# Nanobody design against RutC family protein PH0854

The target was the RutC family protein PH0854 from Simkania, or possibly one domain of it.

Target sequence: MSEIQFVETNEAAQPLGHYSQAVIHNGVVYVATQLGIVPSKPIVVGSIEEQTYAALSNVQAILHAAGSDLTKVLKITIYLSDIQLWEQVNTVYMQFFKDHKPARGVIPCGTFHKGFQIAIDTIASL

Starting nanobody (VHH), numbered sequentially along the chain: QVQLVESGGGLVQAGGSLRLSCAASGSTDNIYYRGWYRQAPGKQRELVAAIEVFGRLEYADSVKGRFTLSRDNAKNTVYLQMNSLKPEDTAVYYCNVHKGRDYWGQGTQVTVSS

The predicted pose of the binder on its target:
Amino acid sequence: MSEIQFVETNEAAQPLGHYSQAVIHNGVVYVATQLGIVPSKPIVVGSIEEQTYAALSNVQAILHAAGSDLTKVLKITIYLSDIQLWEQVNTVYMQFFKDHKPARGVIPCGTFHKGFQIAIDTIASL
Amino acid sequence: QVQLVESGGGLVQAGGSLRLSCAASGSTDNIYYRGWYRQAPGKQRELVAAIEVFGRLEYADSVKGRFTLSRDNAKNTVYLQMNSLKPEDTAVYYCNVHKGRDYWGQGTQVTVSS
Repeated sequence: MSEIQFVETNEAAQPLGHYSQAVIHNGVVYVATQLGIVPSKPIVVGSIEEQTYAALSNVQAILHAAGSDLTKVLKITIYLSDIQLWEQVNTVYMQFFKDHKPARGVIPCGTFHKGFQIAIDTIASL
Repeated sequence: QVQLVESGGGLVQAGGSLRLSCAASGSTDNIYYRGWYRQAPGKQRELVAAIEVFGRLEYADSVKGRFTLSRDNAKNTVYLQMNSLKPEDTAVYYCNVHKGRDYWGQGTQVTVSS
């Protein structure tokens, strides 16, 4: 019987509602959807590159706190308010993932809280 | 954990120049902002200059045109060139890195005599 473990770190954006930064169950880390929020600073919507950097940095910090890392990402889903942002997003994305190629979705949708243009969903192994 | 090593402070006459350096080491990935704050006796610590990860610069109004922040990513170092120094620039200058939270150097004294 495996208990659900809850992940918490001050190195990533704090939850803005009723959710955990991540949960762990059966060796799998489920990271809450991350916006481009810079931790411990007033919320400001930066350029799409700045938003992507912050979202992925939040994911990385949460995975680290869980005992995981970006090389163990199994599935990543990138939600964009405008698909034409993808090239700029991809430039930053490749710097984080380097040689690791997780399963990936890129999904156009509406805008997010406070006008953010990207949100990132991540599932990783331990 | 980020470690910050500051250098370059000192005593200078009004109108003079100083260059501050701050090298970062340790876990230096995912840095959002780097820069300098200062604190004069009896005052709150205030932003002087910062550079965000993609190169956007921010300066306090009181130093615009006189101070220039630059960086060398290969050395994980930022520099603050301070020209046309005034007595009101006298303060302890603190290197700052924002990564999840703020990290601070120990501070370096800058004293500008009239």

All structures and binding outcomes here were estimated by computation, and none was measured.

## 1. G100Y

Predicted binding strength for the G100Y variant was higher than for the starting design. Gly100, in the binder's CDR3, had offered only a backbone hydrogen bond to target Ser40. Tyrosine kept that bond and laid its ring against Asn10, Glu11 and Pro39 in the target's loops. The added packing probably outweighed a lost contact between binder Tyr32 and target Ser57. G100Y was carried forward as the running best.

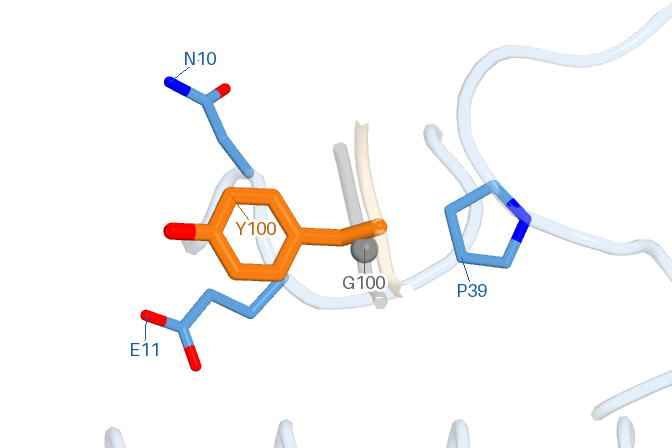
G100Y beside target Asn10, Glu11 and Pro39, with the old side chain in gray, the new one in orange and target residues in blue. Each close-up shows one of several predicted models, with close polar atoms joined by dashes; the text follows the consensus of the predictions, so the two can differ.

## 2. Y32W

Y32W in the binder was predicted to weaken binding sharply. Tyr32, in CDR1, had bridged the target's loop residues Val38 and Pro39 and its helical residues Tyr53 and Ala54. The tryptophan variant had no reliable binding pose, so its contacts could not be read. The larger ring may have fitted poorly between loop and helix. The edit was dropped.

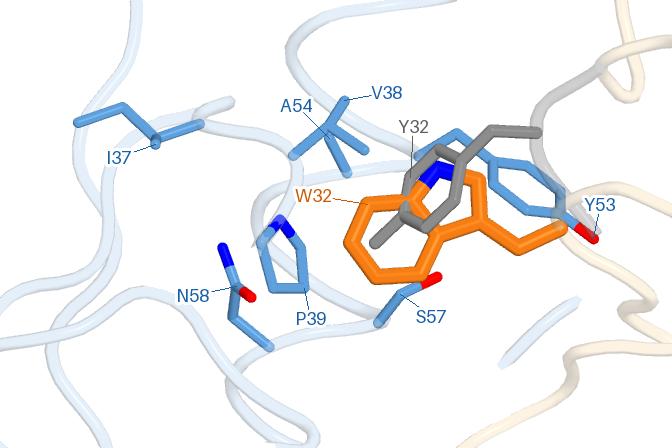
Y32W with target Val38, Pro39, Tyr53, Ala54 and nearby residues.

## 3. N30R

For the N30R variant, computed binding strength fell steeply. Asn30, in CDR1, had hydrogen-bonded to target Ser57 and Gln60 and, through its backbone, to target Tyr53. Arginine is longer and charged, and cannot copy the geometry of a short amide. The variant could not be placed with confidence, however, so the cause remained uncertain. Asn30 stayed.

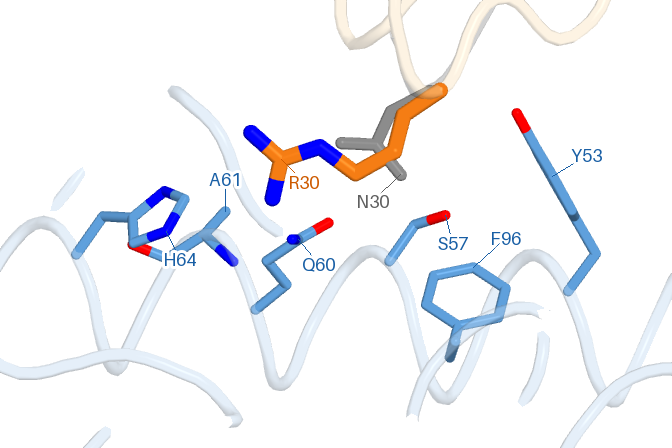
N30R, laid onto the earlier design's pose, near target Tyr53, Ser57, Gln60 and Ala61.

## 4. V53M/R56Y

V53M/R56Y came out far behind the running best in the predictions. In the binder's CDR2, Val53 had rested against target Tyr53, and Arg56 had formed a salt bridge with target Glu50. No dependable pose emerged for the variant. Tyrosine could not supply the positive charge that suited Glu50, but the longer methionine might also have contributed. Neither edit was kept.

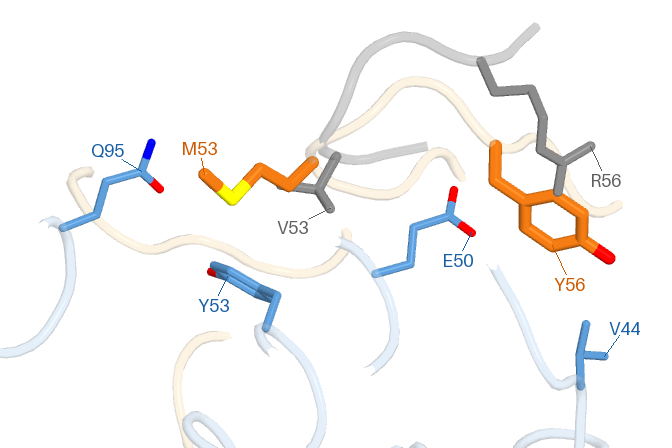
V53M/R56Y with target Val44, Glu50, Tyr53 and Gln95.

## 5. H98E/R101T

All told, the H98E/R101T variant was expected to bind much more weakly. In CDR3, His98 had hydrogen-bonded to the backbone of target Pro39 and lain against Ser40 and Lys41, while Arg101 only grazed Ser40. The variant's position on the target was unresolved. Glutamate cannot donate a hydrogen bond to a backbone carbonyl, which could explain the loss, though the edits were not separated. Both were discarded.

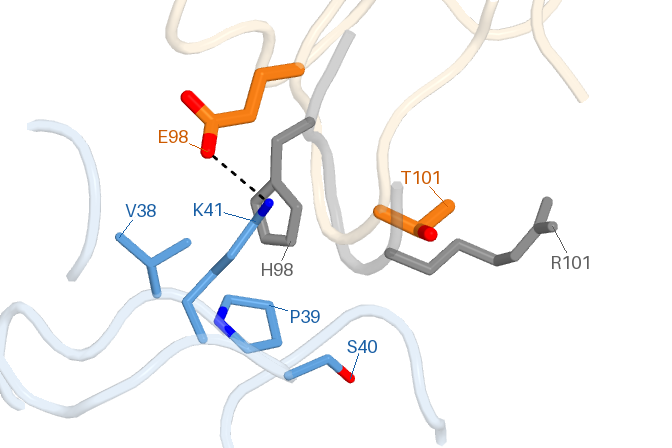
H98E/R101T along the target loop from Val38 to Lys41.

## 6. Y100R

Modelled binding strength for the Y100R variant was far lower than for the running best. Binder Tyr100 had covered target Asn10, Glu11 and Pro39. Arginine might in principle pair with Glu11, but no convincing complex was found. A flexible, charged chain was perhaps a poor substitute for the ring on this patch. Tyr100 remained.

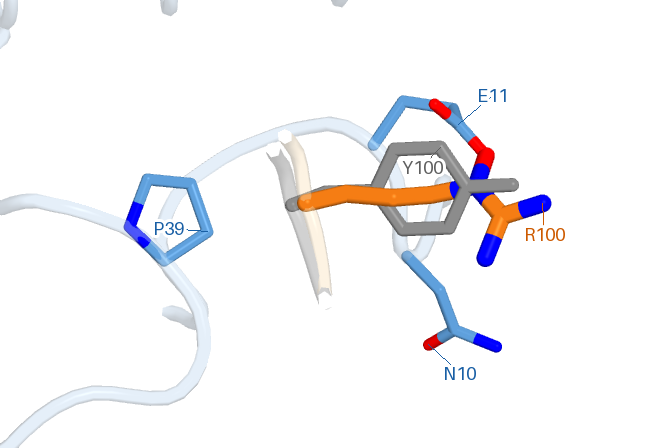
Y100R beside target Asn10, Glu11 and Pro39.

## 7. V53Y

V53Y in the binder left predicted binding about as it was. The new CDR2 tyrosine leaned on the target's own Tyr53, as valine had, and reached no further partner. Elsewhere, binder Tyr100 lost contact with target Pro39. The position appeared to have room for a larger side chain without rewarding it, and Val53 was retained.

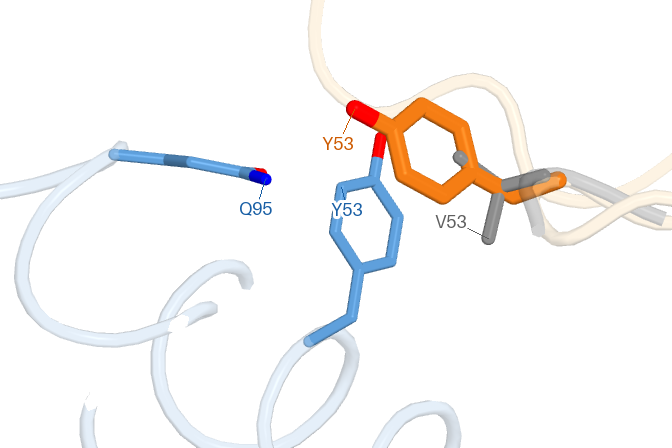
Binder edit V53Y with target Tyr53 and Gln95.

## 8. Y100R/D102N

For the Y100R/D102N variant, predicted binding dropped heavily, and no trustworthy pose was obtained. The edits removed the binder's ring from target Asn10, Glu11 and Pro39, along with the charge that Asp102 in CDR3 had paired with target Lys41. Y100R alone had been similarly damaging in step 6, so this result said little about D102N. The running best was unchanged.

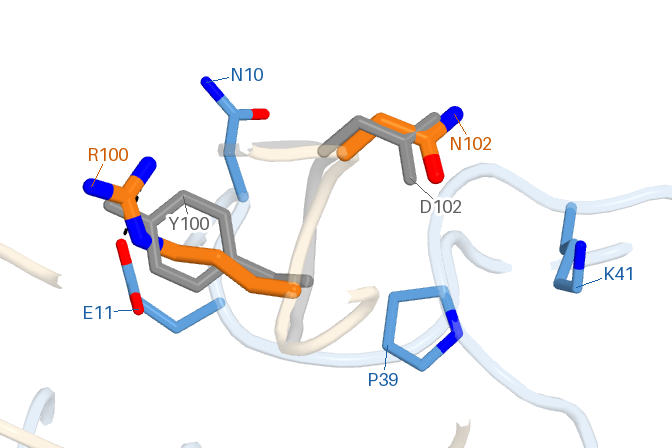
Y100R/D102N with target Asn10, Glu11, Pro39 and Lys41.

## 9. E52H/Y100N

E52H/Y100N was computed to come out ahead of the running best. Glu52, in CDR2, had pressed against target Glu50, putting two negative charges close together. Histidine made only marginal contact there and presumably relieved the repulsion. Binder Asn100 gave up the packing on target Asn10 and Pro39, but stayed against Glu11, hydrogen-bonded to it and kept the backbone bond to Ser40.

Elsewhere, binder Tyr32 regained target Ser57, and binder Tyr33 formed a hydrogen bond to target Lys41. Neither edit was tried alone, so the gain belonged to the pair, and both were carried forward.

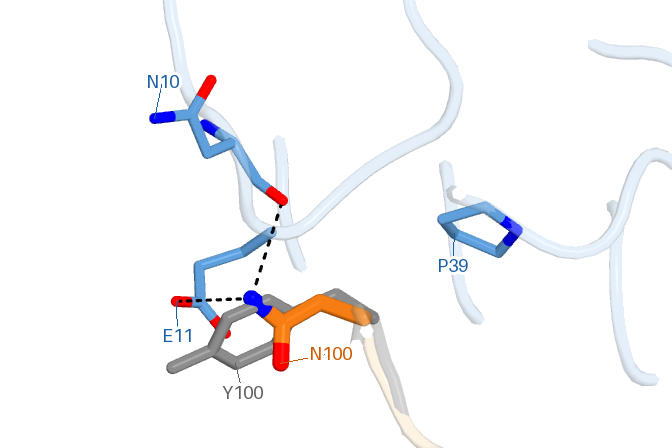
The Y100N edit beside target Asn10, Glu11 and Pro39.

## 10. Y32R/Y33W

Overall, the Y32R/Y33W variant bound far more weakly in the model and lacked a credible pose. Binder Tyr32 had nestled among target Val38, Pro39, Tyr53, Ala54 and Ser57, an uncharged patch probably ill suited to arginine. Its CDR1 neighbor Tyr33 had touched and hydrogen-bonded to target Lys41, and tryptophan has no hydroxyl to accept such a bond. Either change could have been responsible, and both were dropped.

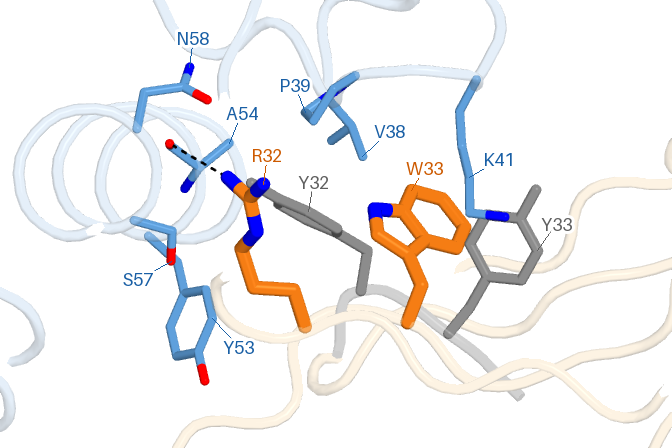
Y32R/Y33W with target Val38, Pro39, Lys41, Tyr53, Ala54 and nearby residues.

## 11. N100A/D102S

Predicted binding strength for the N100A/D102S variant was roughly level with the running best. Binder Ala100 lost the hydrogen bond to target Glu11, but still touched that residue and held the backbone bond to Ser40. Binder Ser102 gave up the salt bridge to target Lys41 and found no steady partner. Neither lost interaction seemed essential in this combination, although opposing effects could have cancelled. The edits were not adopted.

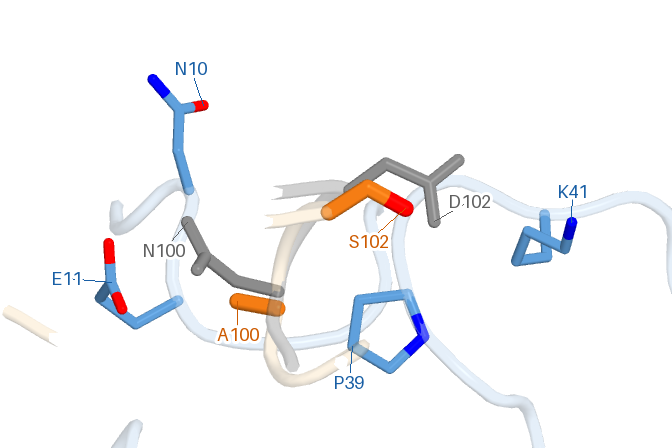
N100A/D102S with target Asn10, Glu11, Pro39 and Lys41.

## 12. N30R

N30R, now in the binder carrying His52 and Asn100, left computed binding essentially unchanged. Arg30 lost the hydrogen bond to target Ser57, kept one to Gln60, and lay along Ser57, Gln60 and Ala61. The extra packing may have offset the missing bond. The contrast with step 3 suggested that tolerance for arginine depended on the rest of the binder, though the contacts did not show how. Asn30 was kept.

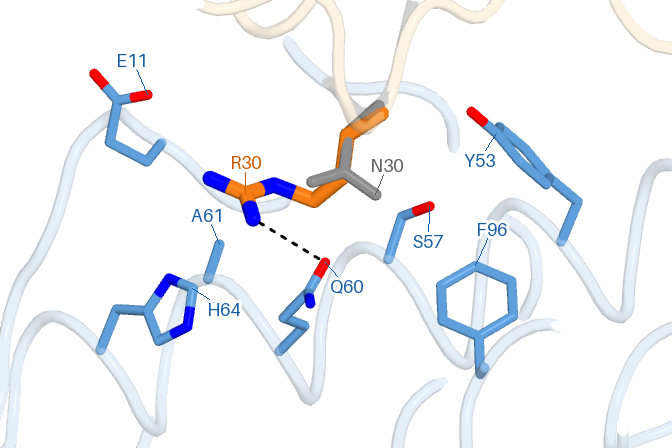
N30R with target Ser57, Gln60, Ala61 and surrounding residues.

## 13. Y32W

For the Y32W variant of the updated running best, modelled binding shrank greatly, as in step 2. This time the contacts could be read. Binder Trp32 still met target Val38, Tyr53 and Ala54, but lost Pro39 and Ser57 and touched Glu50 instead. The bulkier ring apparently could not sit as tyrosine had between the loop and the helix. Tyr32 stayed.

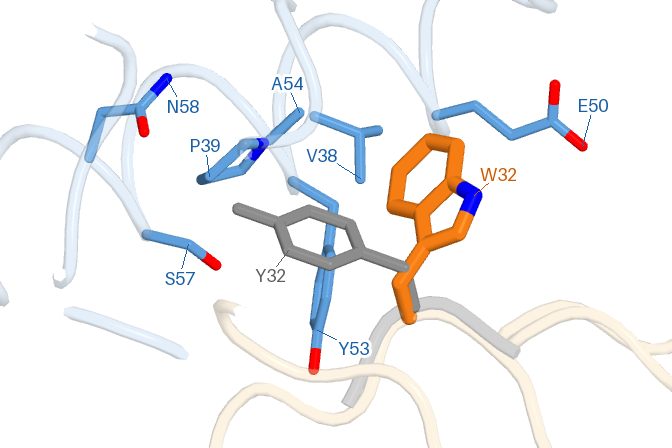
Y32W with target Val38, Pro39, Glu50, Tyr53, Ala54, Ser57 and Asn58.

## 14. N100R

N100R finished behind the running best in the predictions. Binder Arg100 replaced the hydrogen bond to target Glu11 with a salt bridge, and kept the packing on Glu11 and the backbone bond to Ser40. Binder Asn30, meanwhile, lost its packing on target Ser57. The contacts did not fully explain the decline, but an exposed salt bridge may not repay the cost of desolvating and ordering a long side chain. The edit was rejected.

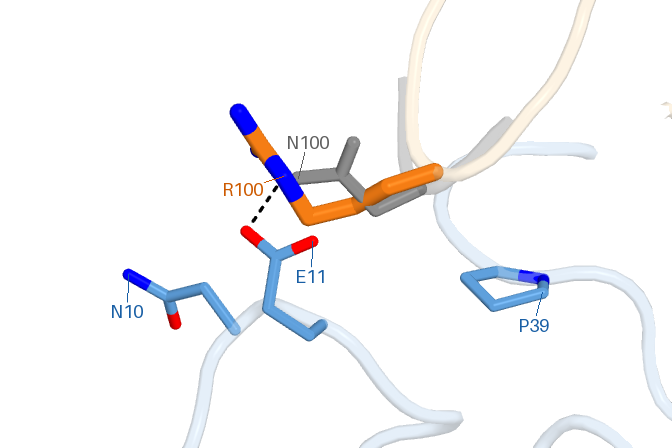
N100R beside target Asn10, Glu11 and Pro39.

## 15. F54Y

On balance, the F54Y variant was expected to bind about as well as the running best. Phe54, in CDR2, had lain against target Glu49, Glu50, Tyr53 and Val92 on the helical surface. Tyrosine preserved that packing and added a hydrogen bond to target Gln95. Such a bond can merely replace bonds to water, which may be why it brought no clear gain. Phe54 was retained.

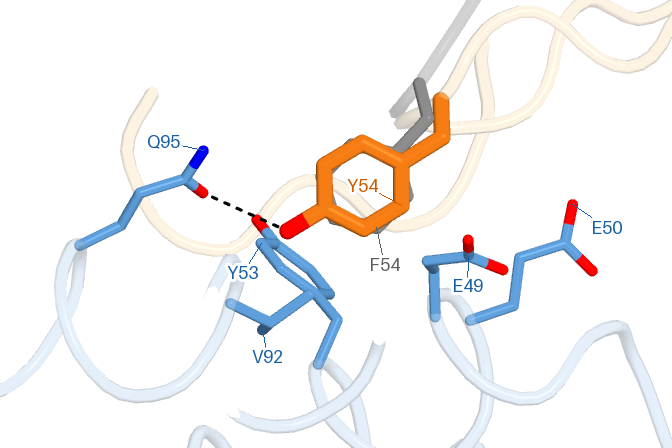
F54Y with target Glu49, Glu50, Tyr53, Val92 and Gln95.

## 16. N100F

Computed binding strength for the N100F variant was higher than for the running best. Binder Phe100 could not hydrogen-bond to the side chain of target Glu11, but packed against it, restored contact with Pro39 and kept the backbone bond to Ser40. Aromatic rings often pair well with proline, and as in step 1, covering Pro39 probably helped. N100F was carried forward.

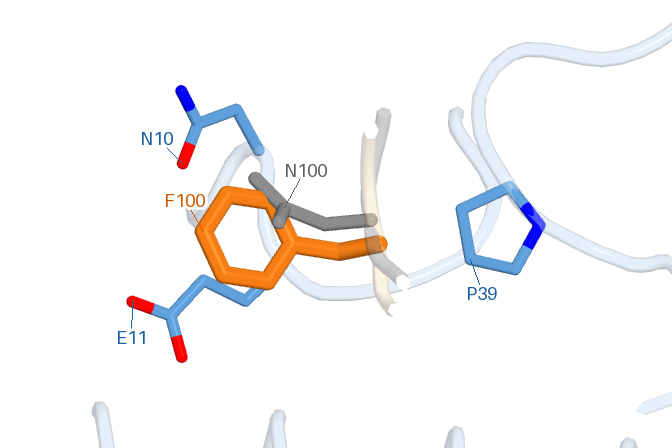
N100F beside target Asn10, Glu11 and Pro39.

## 17. D102N

D102N in the binder was predicted to weaken binding severely, and the variant had no well-defined pose. Asparagine is close to aspartate in size but lacks the charge that had formed the salt bridge to target Lys41. That loss was not a complete explanation, because serine had been tolerated here alongside Ala100 in step 11. The effect may have depended on the replacement or on the rest of CDR3. Asp102 was kept.

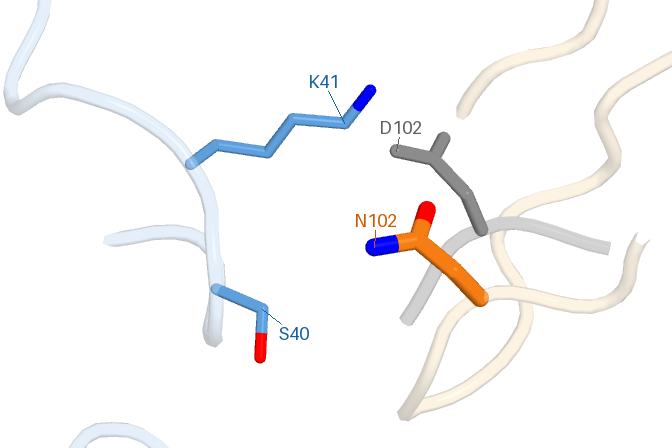
D102N with target Ser40 and Lys41.

## The resulting design

The best design overall came from step 16 and differed from the start by E52H/G100F. It was predicted to bind far more strongly than the starting nanobody, with moderate confidence in the modelled interface.

Final sequence: QVQLVESGGGLVQAGGSLRLSCAASGSTDNIYYRGWYRQAPGKQRELVAAIHVFGRLEYADSVKGRFTLSRDNAKNTVYLQMNSLKPEDTAVYYCNVHKFRDYWGQGTQVTVSS

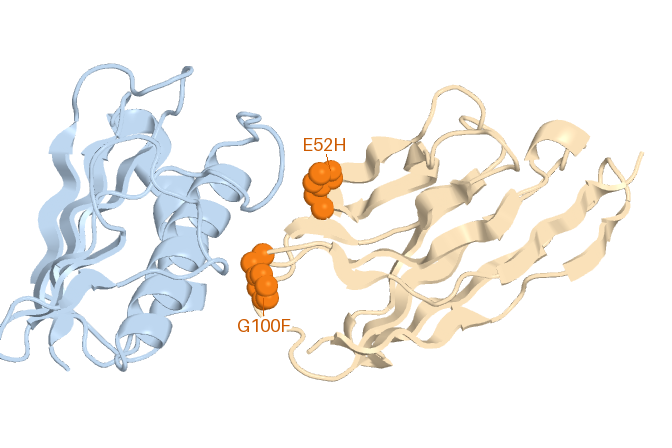
The whole final complex, with the target in pale blue, the binder in pale orange and the side chains that differ from the start as orange spheres.

## What the target wanted from a binder

The predictions favored aromatic side chains at binder positions 32, 54 and 100. Position 32 preferred tyrosine, spanning the target's Val38–Pro39 loop and the helix bearing Tyr53, Ala54 and Ser57. Position 54 accepted phenylalanine or tyrosine against target Glu49, Glu50, Tyr53 and Val92, and neighboring position 53 accepted valine or tyrosine. Position 100 did best with phenylalanine over target Glu11 and Pro39, its backbone bonded to Ser40.

Polar contacts surrounded this packing. Binder Asn30 bonded to target Ser57 and Gln60, the Ile31 backbone to target Tyr53, Tyr33 to target Lys41, and His98 to the backbone of target Pro39. Salt bridges joined binder Arg56 to target Glu50 and binder Asp102 to target Lys41. Keeping these was the safer choice, although Tyr33, Arg56 and His98 were changed only alongside other edits, and the need for Asp102 appeared to depend on context.

The predictions argued against tryptophan at 32, arginine at 100 and asparagine at 102, while arginine at 30 was neutral at best. They also hinted that an acidic residue at 52, facing target Glu50, was worth avoiding. An added hydrogen bond or salt bridge did not by itself improve predicted binding, and well-fitted ring packing was the more dependable route.